# Supplementary Note: Stepwise substitution of an antibody Fv against a cbb3-type cytochrome c oxidase subunit

## Starting design and its placement

The target is subunit III of the cbb3-type cytochrome c oxidase from Sphingomonas sp. YR710, possibly only one domain of it. Enzymes of this family reduce oxygen to water in bacterial respiration.

Target sequence: MKNKQSPSPSGFHPSREPTHLTPTIMSRKTGWSVPYCSMMLTGARKVPLERAIIIYETTGAKMGPLKDATDAEIAALCHYAHGHSG

The binder is an antibody Fv with a heavy chain variable domain (HC) and a light chain variable domain (LC).

Starting sequence: VH: EVHLVESGGALVKPGGSLKLSCAASGFEFYRAETSWVRQTPDKRLEWVATIIAYSGVTYYPDSVKGQFTISRDNAKNTLYLQMSSLKSEDTAMYYCSISNFLLLNYWGQGTSVTVSS VL: DVLMTQTPLSLPVSLGDQASISCKSSQSMLNSDVDNSLEWYLQKPGQSPKLLVYKISNRFSGVPDRFSGSGSGTDFTLKISRVEAEDLGTYYCFQFYGTSEAFGGGTKLEIK

In silico complex, binder last:
Amino acid sequence: MKNKQSPSPSGFHPSREPTHLTPTIMSRKTGWSVPYCSMMLTGARKVPLERAIIIYETTGAKMGPLKDATDAEIAALCHYAHGHSG
Amino acid sequence: EVHLVESGGALVKPGGSLKLSCAASGFEFYRAETSWVRQTPDKRLEWVATIIAYSGVTYYPDSVKGQFTISRDNAKNTLYLQMSSLKSEDTAMYYCSISNFLLLNYWGQGTSVTVSS
Amino acid sequence: DVLMTQTPLSLPVSLGDQASISCKSSQSMLNSDVDNSLEWYLQKPGQSPKLLVYKISNRFSGVPDRFSGSGSGTDFTLKISRVEAEDLGTYYCFQFYGTSEAFGGGTKLEIK
């Protein structure tokens, strides 16, 4: 008998496909202005870590400090960040 | 684990007002984009309002803009829909729903609003 | 606002049949904004809708591989390769474009 592996949480499915994230979609998902989102997407504005976490949580895109991180690394970072949010 | 429980649905006369609530638990509510979606008696689904995470920006279809107001209280883990000037076409089951890239896509069981004289 | 037109309204099938459901958007996917938003939901009797497919063709967790989504531009399709009893219910397409969100009118998949 053994430990059955728990299924992943229903409803969560990080995107692994190359998906073109546009300023308009990023604006819709974050609430930030279209020009601000455009500058972050083009590299004209740096992406601070706290903003990168929001972008990842709302769109699945990895930007700025999260660009080369694995989904597992980002998940661990998000747990830490939320534990310190209070 | 995740629960969404809508309440406040009632029978209301045309022109009346009603405020719906959606109590959320089992996840970090403030991280989620939250919406109200209604299902009319003919089973059509209609989006009626969204409030997004963090910034709190709100969106509405033209059909209810100026009539409905979505709001949320993150401290109480509660989403609201204030409805005014209600008409018979607003009769529906009202669902709250959440989405977030890291969270499950969940819908509550709904609360019934009937607008009738 | 975006309008989603879904056909057919009712789709009677025998178990084991292939089923195909069409959804047409009033907004073209010539703008890449749209390709991240197209979803399919199933609502079984007495339940709230459940997500089946997102971003046109990606199956949600736990969704069997007999479901496949496809399409581009304004025309999108959900196919079920071999219909099973648990697939019965009403299917909705969904899209957002700009600040607008919309559902299709629904397709009831039912036994002949």

Residues are numbered sequentially along each chain, not by an antibody scheme. Binder residues carry the prefix HC or LC; residues without a prefix belong to the target.

The starting design sits mainly on a helical stretch from Thr24 to Thr30, with a second contact area around Ile54 to Thr59 and His82. Charge pairing is prominent. HC Glu33 forms salt bridges with Arg28 and Lys29, LC Glu101 pairs with Arg28, and HC Arg31 pairs with Glu57. HC Tyr54 lies against Ile54 and hydrogen bonds to Glu57, while LC Asp33 hydrogen bonds to Thr22 and Thr24. LC Phe96 covers Ile25, Arg28 and Lys29.

Structures and binding effects alike are computed, not measured: each verdict reflects how a structure prediction model rates the modelled interface. Each step is compared with the parent sequence, meaning the best design so far.

## Step 1: HC Phe101Tyr and HC Leu102Glu

Both substitutions fall in CDR-H3. In the parent sequence, HC Phe101 lies against Glu57 and HC Leu102 against Phe12. Our model suggests that the pair hinders recognition of the target, so the parent sequence is unchanged. The variant's placement is too uncertain for new contacts to be read. A likely reason is that HC Leu102Glu puts a charge where a greasy side chain had met an aromatic ring.

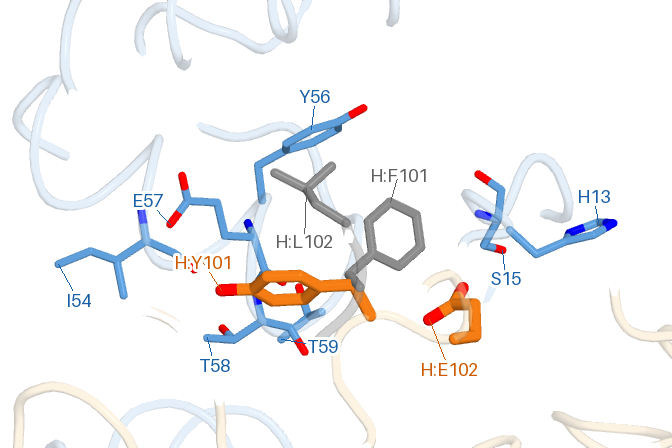
HC Phe101Tyr and HC Leu102Glu near target residues Tyr56 and Glu57, with the old side chains in gray, the new ones in orange and the target's residues in blue. Throughout, dashed lines are the polar contacts of just the one model drawn; the description keeps to bonds found in a majority of the models.

## Step 2: HC Glu28Thr and HC Glu33Met

These are CDR-H1 positions. HC Glu28 has no lasting contact with the target, whereas HC Glu33 forms salt bridges with Arg28 and Lys29. Set against the parent sequence, the double variant is predicted to bind less well, and neither substitution is kept. Its modelled pose is not reliable enough to list contacts. Methionine carries no charge, so the loss of pairing with two basic residues probably contributes.

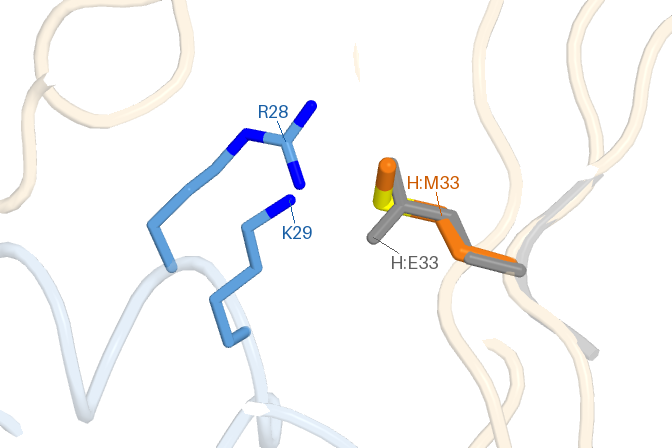
HC Glu33Met beside target residues Arg28 and Lys29.

## Step 3: HC Tyr54Leu, LC Phe96Trp and LC Glu101Thr

HC Tyr54, in CDR-H2, contacts Ile54 and hydrogen bonds to Glu57. In CDR-L3, LC Phe96 covers Ile25, Arg28 and Lys29, and LC Glu101 forms a salt bridge with Arg28. Affinity annotation (HC Tyr54Leu, LC Phe96Trp, LC Glu101Thr): large predicted decline from the parent sequence, which stands. No dependable contacts emerge for the new residues. Leucine cannot hydrogen bond through its side chain and threonine has no charge, so lost polar pairing is a plausible cause, though the three effects cannot be separated.

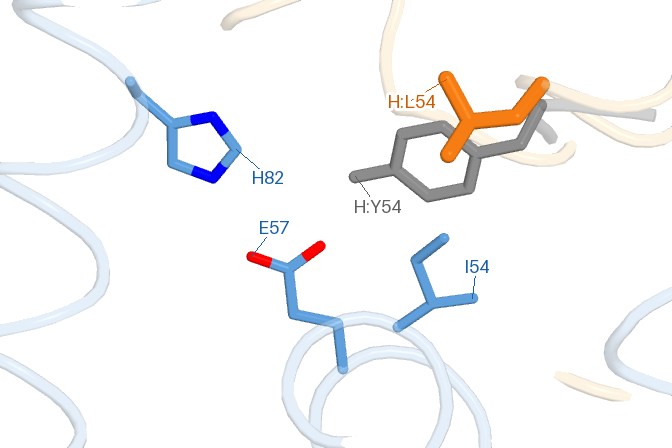
HC Tyr54Leu near target residues Ile54, Glu57 and His82.

## Step 4: HC Ser55Pro and LC Ser61Ala

The side chain of HC Ser55, in CDR-H2, hydrogen bonds to the backbone of Thr30. LC Ser61, in CDR-L2, makes no stable contact. With these two substitutions, the predicted affinity of the binder for the target falls, and the parent sequence is retained. The new arrangement is not modelled with confidence. Proline's side chain cannot form the hydrogen bond that serine makes, which may explain the decline.

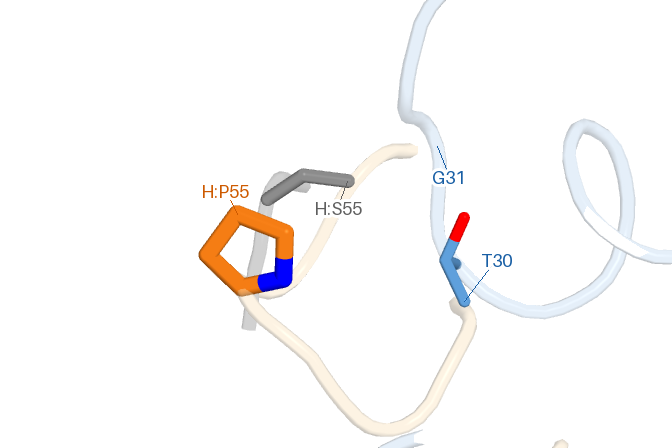
HC Ser55Pro beside target residues Thr30 and Gly31.

## Step 5: HC Thr50Tyr and LC Tyr54His

HC Thr50, in CDR-H2, makes only slight contact with Arg28, and LC Tyr54, a framework residue, grazes His13. The entry for this pair lists its predicted effect on binding as strongly unfavorable; neither substitution carries forward. The variant's contacts remain unresolved. Tyrosine is much bulkier than threonine and may crowd the interface at HC position 50, but the old contacts are too light to settle the matter.

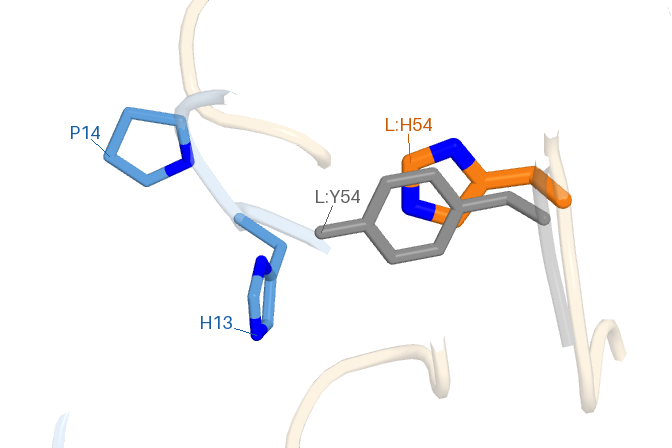
LC Tyr54His near target residues His13 and Pro14.

## Step 6: HC Arg31Ser, HC Ile52Tyr and LC Asn36Thr

HC Arg31, in CDR-H1, pairs with Glu57 and lies against His82. HC Ile52, in CDR-H2, contacts Thr30, and LC Asn36, in CDR-L1, lightly meets Thr19 and His20. Our model suggests that the triple substitution strongly hinders recognition of the target, leaving the parent sequence in place. The pose is again too uncertain to interpret. The larger tyrosine may fit poorly at HC position 52, but nothing here isolates its share.

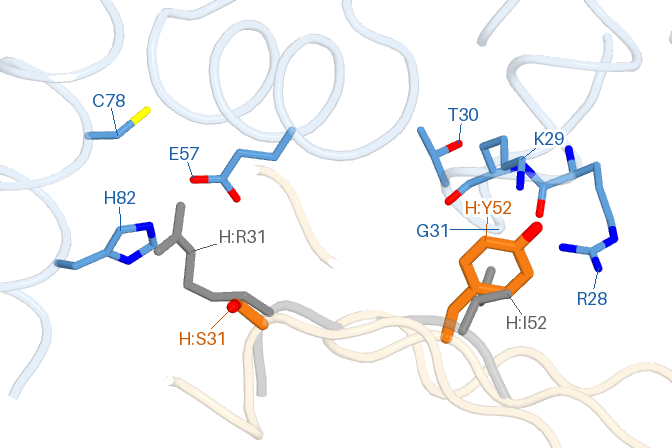
HC Ile52Tyr and HC Arg31Ser near target residues Thr30, Glu57 and His82.

## Step 7: HC Ile52Asn and LC Tyr54Gln

In the parent sequence, HC Ile52 contacts Thr30 and LC Tyr54 grazes His13. Set against it, this variant is predicted to be the better binder, and both substitutions become part of the parent sequence. The side chain of HC Asn52 now hydrogen bonds to the backbone of Arg28 and Gly31, while LC Gln54 has no steady contact. HC Leu103 also gains contact with Phe12. Asparagine's polar side chain offers hydrogen bonds that isoleucine cannot, a likely source of the gain.

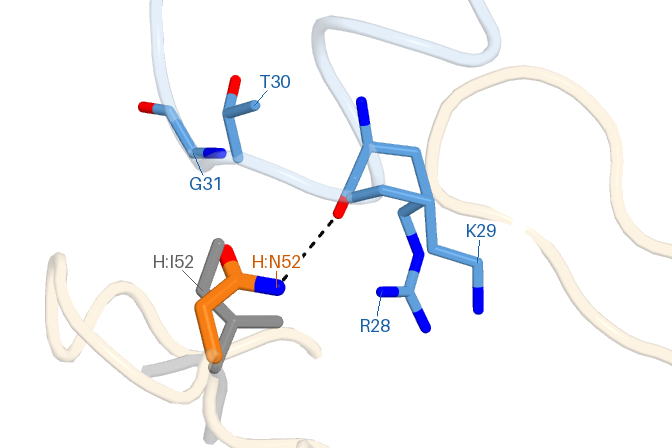
HC Ile52Asn beside target residues Arg28, Thr30 and Gly31.

## Step 8: HC Glu28Met and LC Ser32Trp

HC Glu28 lightly meets Phe12, and LC Ser32, in CDR-L1, has slight contact with His20, Thr22 and Ile25. Affinity annotation (HC Glu28Met, LC Ser32Trp): large predicted decline from the parent sequence, which is kept. Neither new residue settles against the target, the pose shifts, and HC Leu103 loses Phe12. Tryptophan's bulk at a position held by small serine may be responsible.

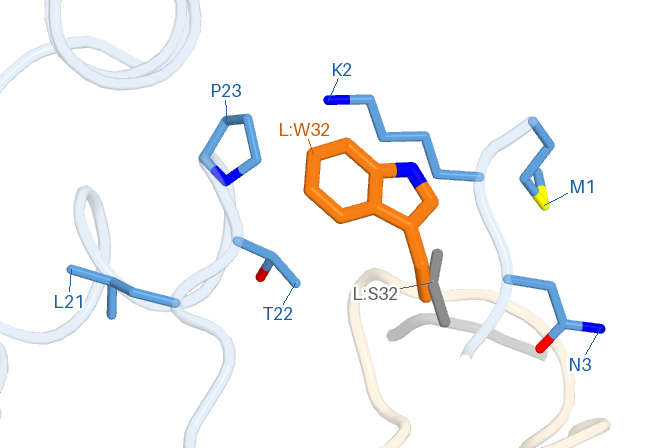
LC Ser32Trp near target residues Leu21, Thr22 and Pro23.

## Step 9: HC Leu104Gly and LC Asn58Glu

HC Leu104, in CDR-H3, has no steady contact; LC Asn58, in CDR-L2, lies against Glu17. With both substitutions, the predicted affinity of the binder for the target rises, and both join the parent sequence. HC Gly104 still touches nothing consistently, while LC Glu58 lies against Pro14 and Ser15. The pose shifts: HC Leu103 leaves Phe12, HC Asn100 hydrogen bonds to Glu57, and HC Phe101 contacts Glu57 and forms a backbone-to-backbone hydrogen bond with it. These new polar contacts may account for the gain, but neither substitution can be credited alone.

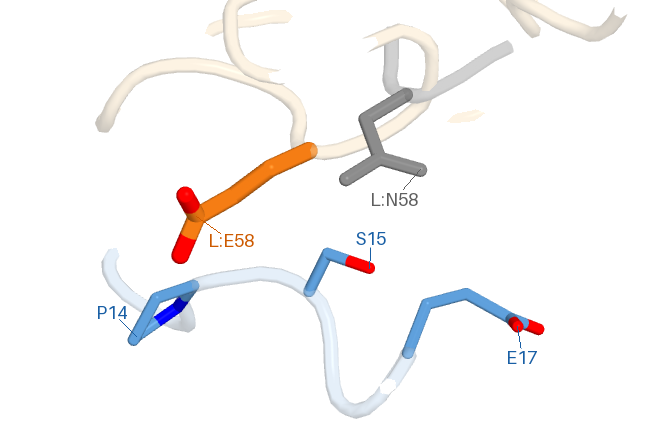
LC Asn58Glu near target residues Pro14, Ser15 and Glu17.

## Step 10: HC Arg31Leu, HC Tyr59Phe and LC Ser61Ala

HC Arg31 now pairs with Glu57 and both hydrogen bonds to and lies against His82. HC Tyr59, in CDR-H2, covers Arg28, and LC Ser61 contacts nothing steadily. The entry for this triple variant lists its predicted effect on binding as strongly unfavorable, and the parent sequence remains. HC Leu31 rests on Glu57, HC Phe59 stays on Arg28, and LC Ala61 grazes Gln5. In the shifted pose, HC Asn100 bonds to the backbone of Glu57 instead of its side chain, and HC Phe101 loses its backbone bond there. Greasy leucine is probably a poor partner for acidic Glu57.

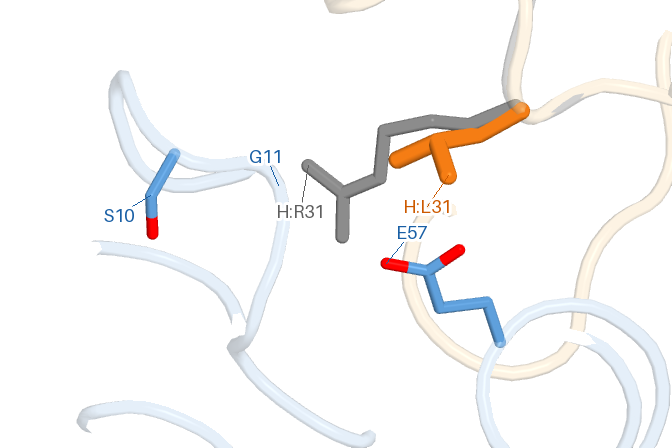
HC Arg31Leu near target residues Ser10, Gly11 and Glu57.

## Step 11: HC Glu28Arg, HC Asn52Glu and HC Tyr106Thr

HC Glu28 lies against His82. HC Asn52 hydrogen bonds to the backbone of Arg28 and Gly31 and contacts Thr30, while HC Tyr106, in CDR-H3, is without steady contact. Our model suggests that this combination strongly hinders recognition of the target; none of it is kept. HC Arg28 bonds to the backbone of His82, HC Glu52 forms salt bridges with Arg28 and Lys29, and HC Thr106 stays idle. These contacts look favorable, so they do not explain the decline. The binder does adopt a different pose.

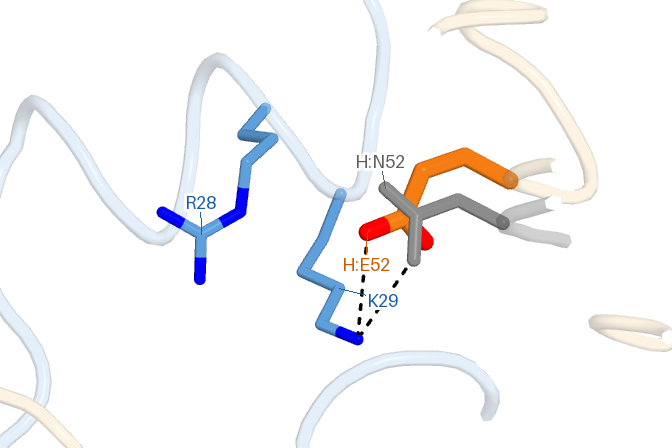
HC Asn52Glu beside target residues Arg28 and Lys29.

## Step 12: HC Asn52Ser, LC Lys55Gln and LC Ser61Asn

HC Asn52 holds the backbone of Arg28 and Gly31, LC Lys55, in CDR-L2, hydrogen bonds to the backbone of Thr59, and LC Ser61 is unengaged. Set against the parent sequence, the variant is predicted to be far inferior and is not adopted. HC Ser52 and LC Gln55 make only slight contacts, the latter with His20, and LC Asn61 makes none. The pose shifts, and HC Phe101 loses Glu57. Serine is shorter than asparagine and may not reach the same partners.

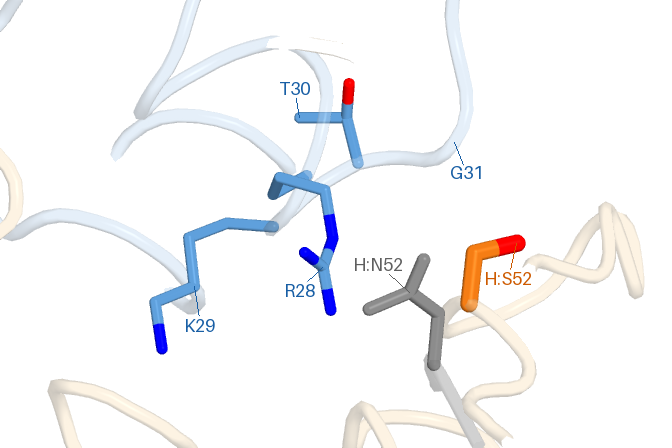
HC Asn52Ser near target residues Arg28, Thr30 and Gly31.

## Step 13: HC Thr34Ser, HC Leu102Ile and LC Asp35Glu

HC Thr34, in CDR-H1, and LC Asp35, in CDR-L1, lack steady contacts. HC Leu102 now lies against Tyr56, Glu57, Ala75 and Cys78. Affinity annotation (HC Thr34Ser, HC Leu102Ile, LC Asp35Glu): predicted improvement over the parent sequence, which takes up all three. HC Ile102 keeps the same four neighbors, and the other two positions remain without steady contact. The listed contacts therefore do not explain the gain.

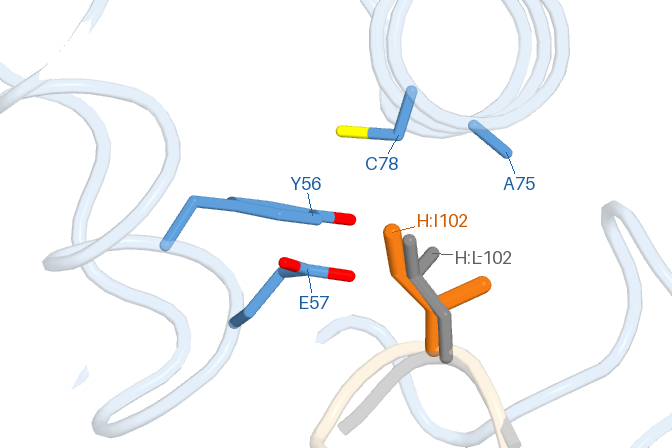
HC Leu102Ile among target residues Tyr56, Glu57, Ala75 and Cys78.

## Step 14: HC Tyr30Leu and HC Arg31Thr

Both CDR-H1 residues hydrogen bond to and lie against His82, and HC Arg31 also forms a salt bridge with Glu57. With this pair, the predicted affinity stays about where it was, and the parent sequence is not altered. HC Leu30 has no steady contact, but HC Thr31 still meets Glu57 and His82. The pose shifts: HC Glu28 gains His82, while HC Asn100 and LC Lys55 lose their hydrogen bonds to Glu57 and the Thr59 backbone. Threonine's small, polar side chain may suit this spot well enough to limit the damage.

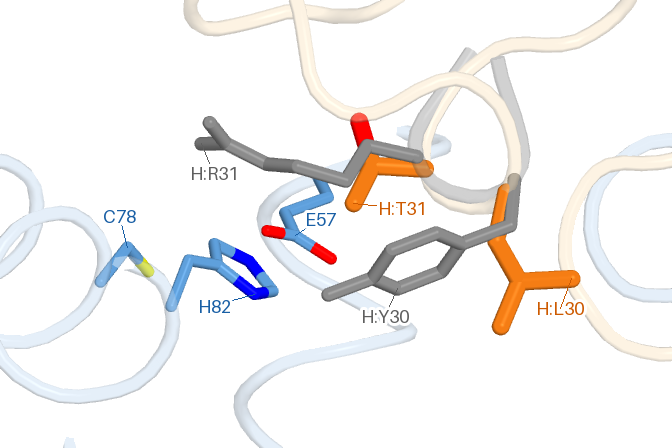
HC Arg31Thr and HC Tyr30Leu near target residues Glu57, Cys78 and His82.

## Step 15: HC Tyr106Val, LC Glu58Tyr and LC Phe60Arg

LC Glu58 lies against Arg16; HC Tyr106 and LC Phe60, the latter in CDR-L2, have no steady contact. The entry for this triple variant lists its predicted effect on binding as essentially null, so the parent sequence is retained. LC Tyr58 moves to Glu17, LC Arg60 grazes Ser15, and HC Val106 remains unengaged. In the shifted pose, HC Tyr30 loses His82 while HC Phe101 gains Pro14 and a backbone bond to Ser15. Gains and losses may roughly cancel.

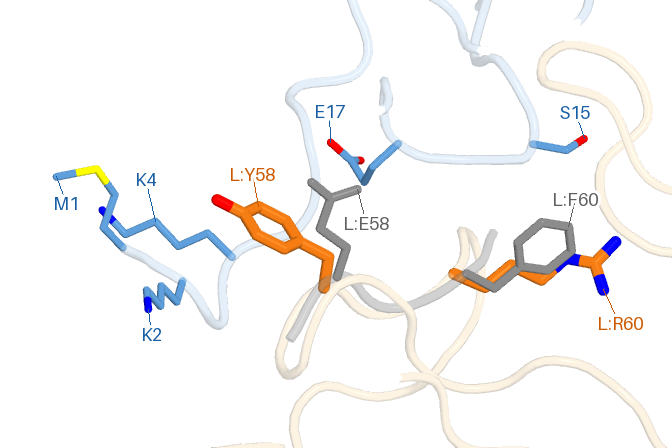
LC Glu58Tyr and LC Phe60Arg near target residues Ser15 and Glu17.

## Final design

The best design is the parent sequence left by step 13. It carries HC Thr34Ser, Ile52Asn, Leu102Ile and Leu104Gly, with LC Asp35Glu, Tyr54Gln and Asn58Glu, and is predicted to bind far better than the starting design.

Final sequence: VH: EVHLVESGGALVKPGGSLKLSCAASGFEFYRAESSWVRQTPDKRLEWVATINAYSGVTYYPDSVKGQFTISRDNAKNTLYLQMSSLKSEDTAMYYCSISNFILGNYWGQGTSVTVSS VL: DVLMTQTPLSLPVSLGDQASISCKSSQSMLNSDVENSLEWYLQKPGQSPKLLVQKISERFSGVPDRFSGSGSGTDFTLKISRVEAEDLGTYYCFQFYGTSEAFGGGTKLEIK

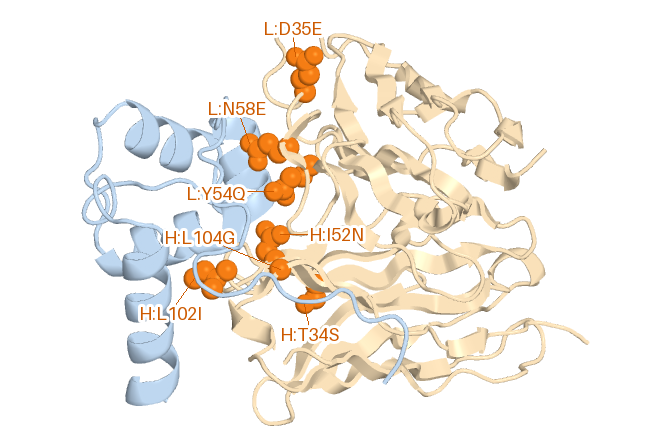
The whole final complex, with the target in pale blue, the binder in pale orange and the side chains that differ from the start as orange spheres.

## What this target wants from a binder

The predictions favor acidic side chains facing the basic pair Arg28 and Lys29. HC Glu33 and LC Glu101 fill this role, and variants that neutralize either one fare worse, though always alongside other changes. More acid is not automatically better: HC Asn52Glu gains salt bridges within a combination that falls sharply.

At HC position 52, asparagine is favored for its hydrogen bonding to the target backbone. Tyrosine, glutamate and serine all appear in declining combinations. Nearby, HC Ser55 is best left able to hydrogen bond, and HC Tyr54 best left as tyrosine, which combines an aromatic face with a polar group.

Around Glu57 and His82, the predictions favor polar character at HC position 31. Arginine is kept, threonine is tolerated alongside HC Tyr30Leu, and leucine and serine occur only in losing combinations. HC position 102 suits a greasy side chain against Tyr56, Ala75 and Cys78; glutamate there accompanies a loss.

In the light chain, LC Lys55 is worth keeping for its bond to the Thr59 backbone, while LC position 58 accepts glutamate or, in combination, tyrosine. Large aromatic residues at HC position 50 and LC position 32 are best avoided, with the caution that neither was tested alone.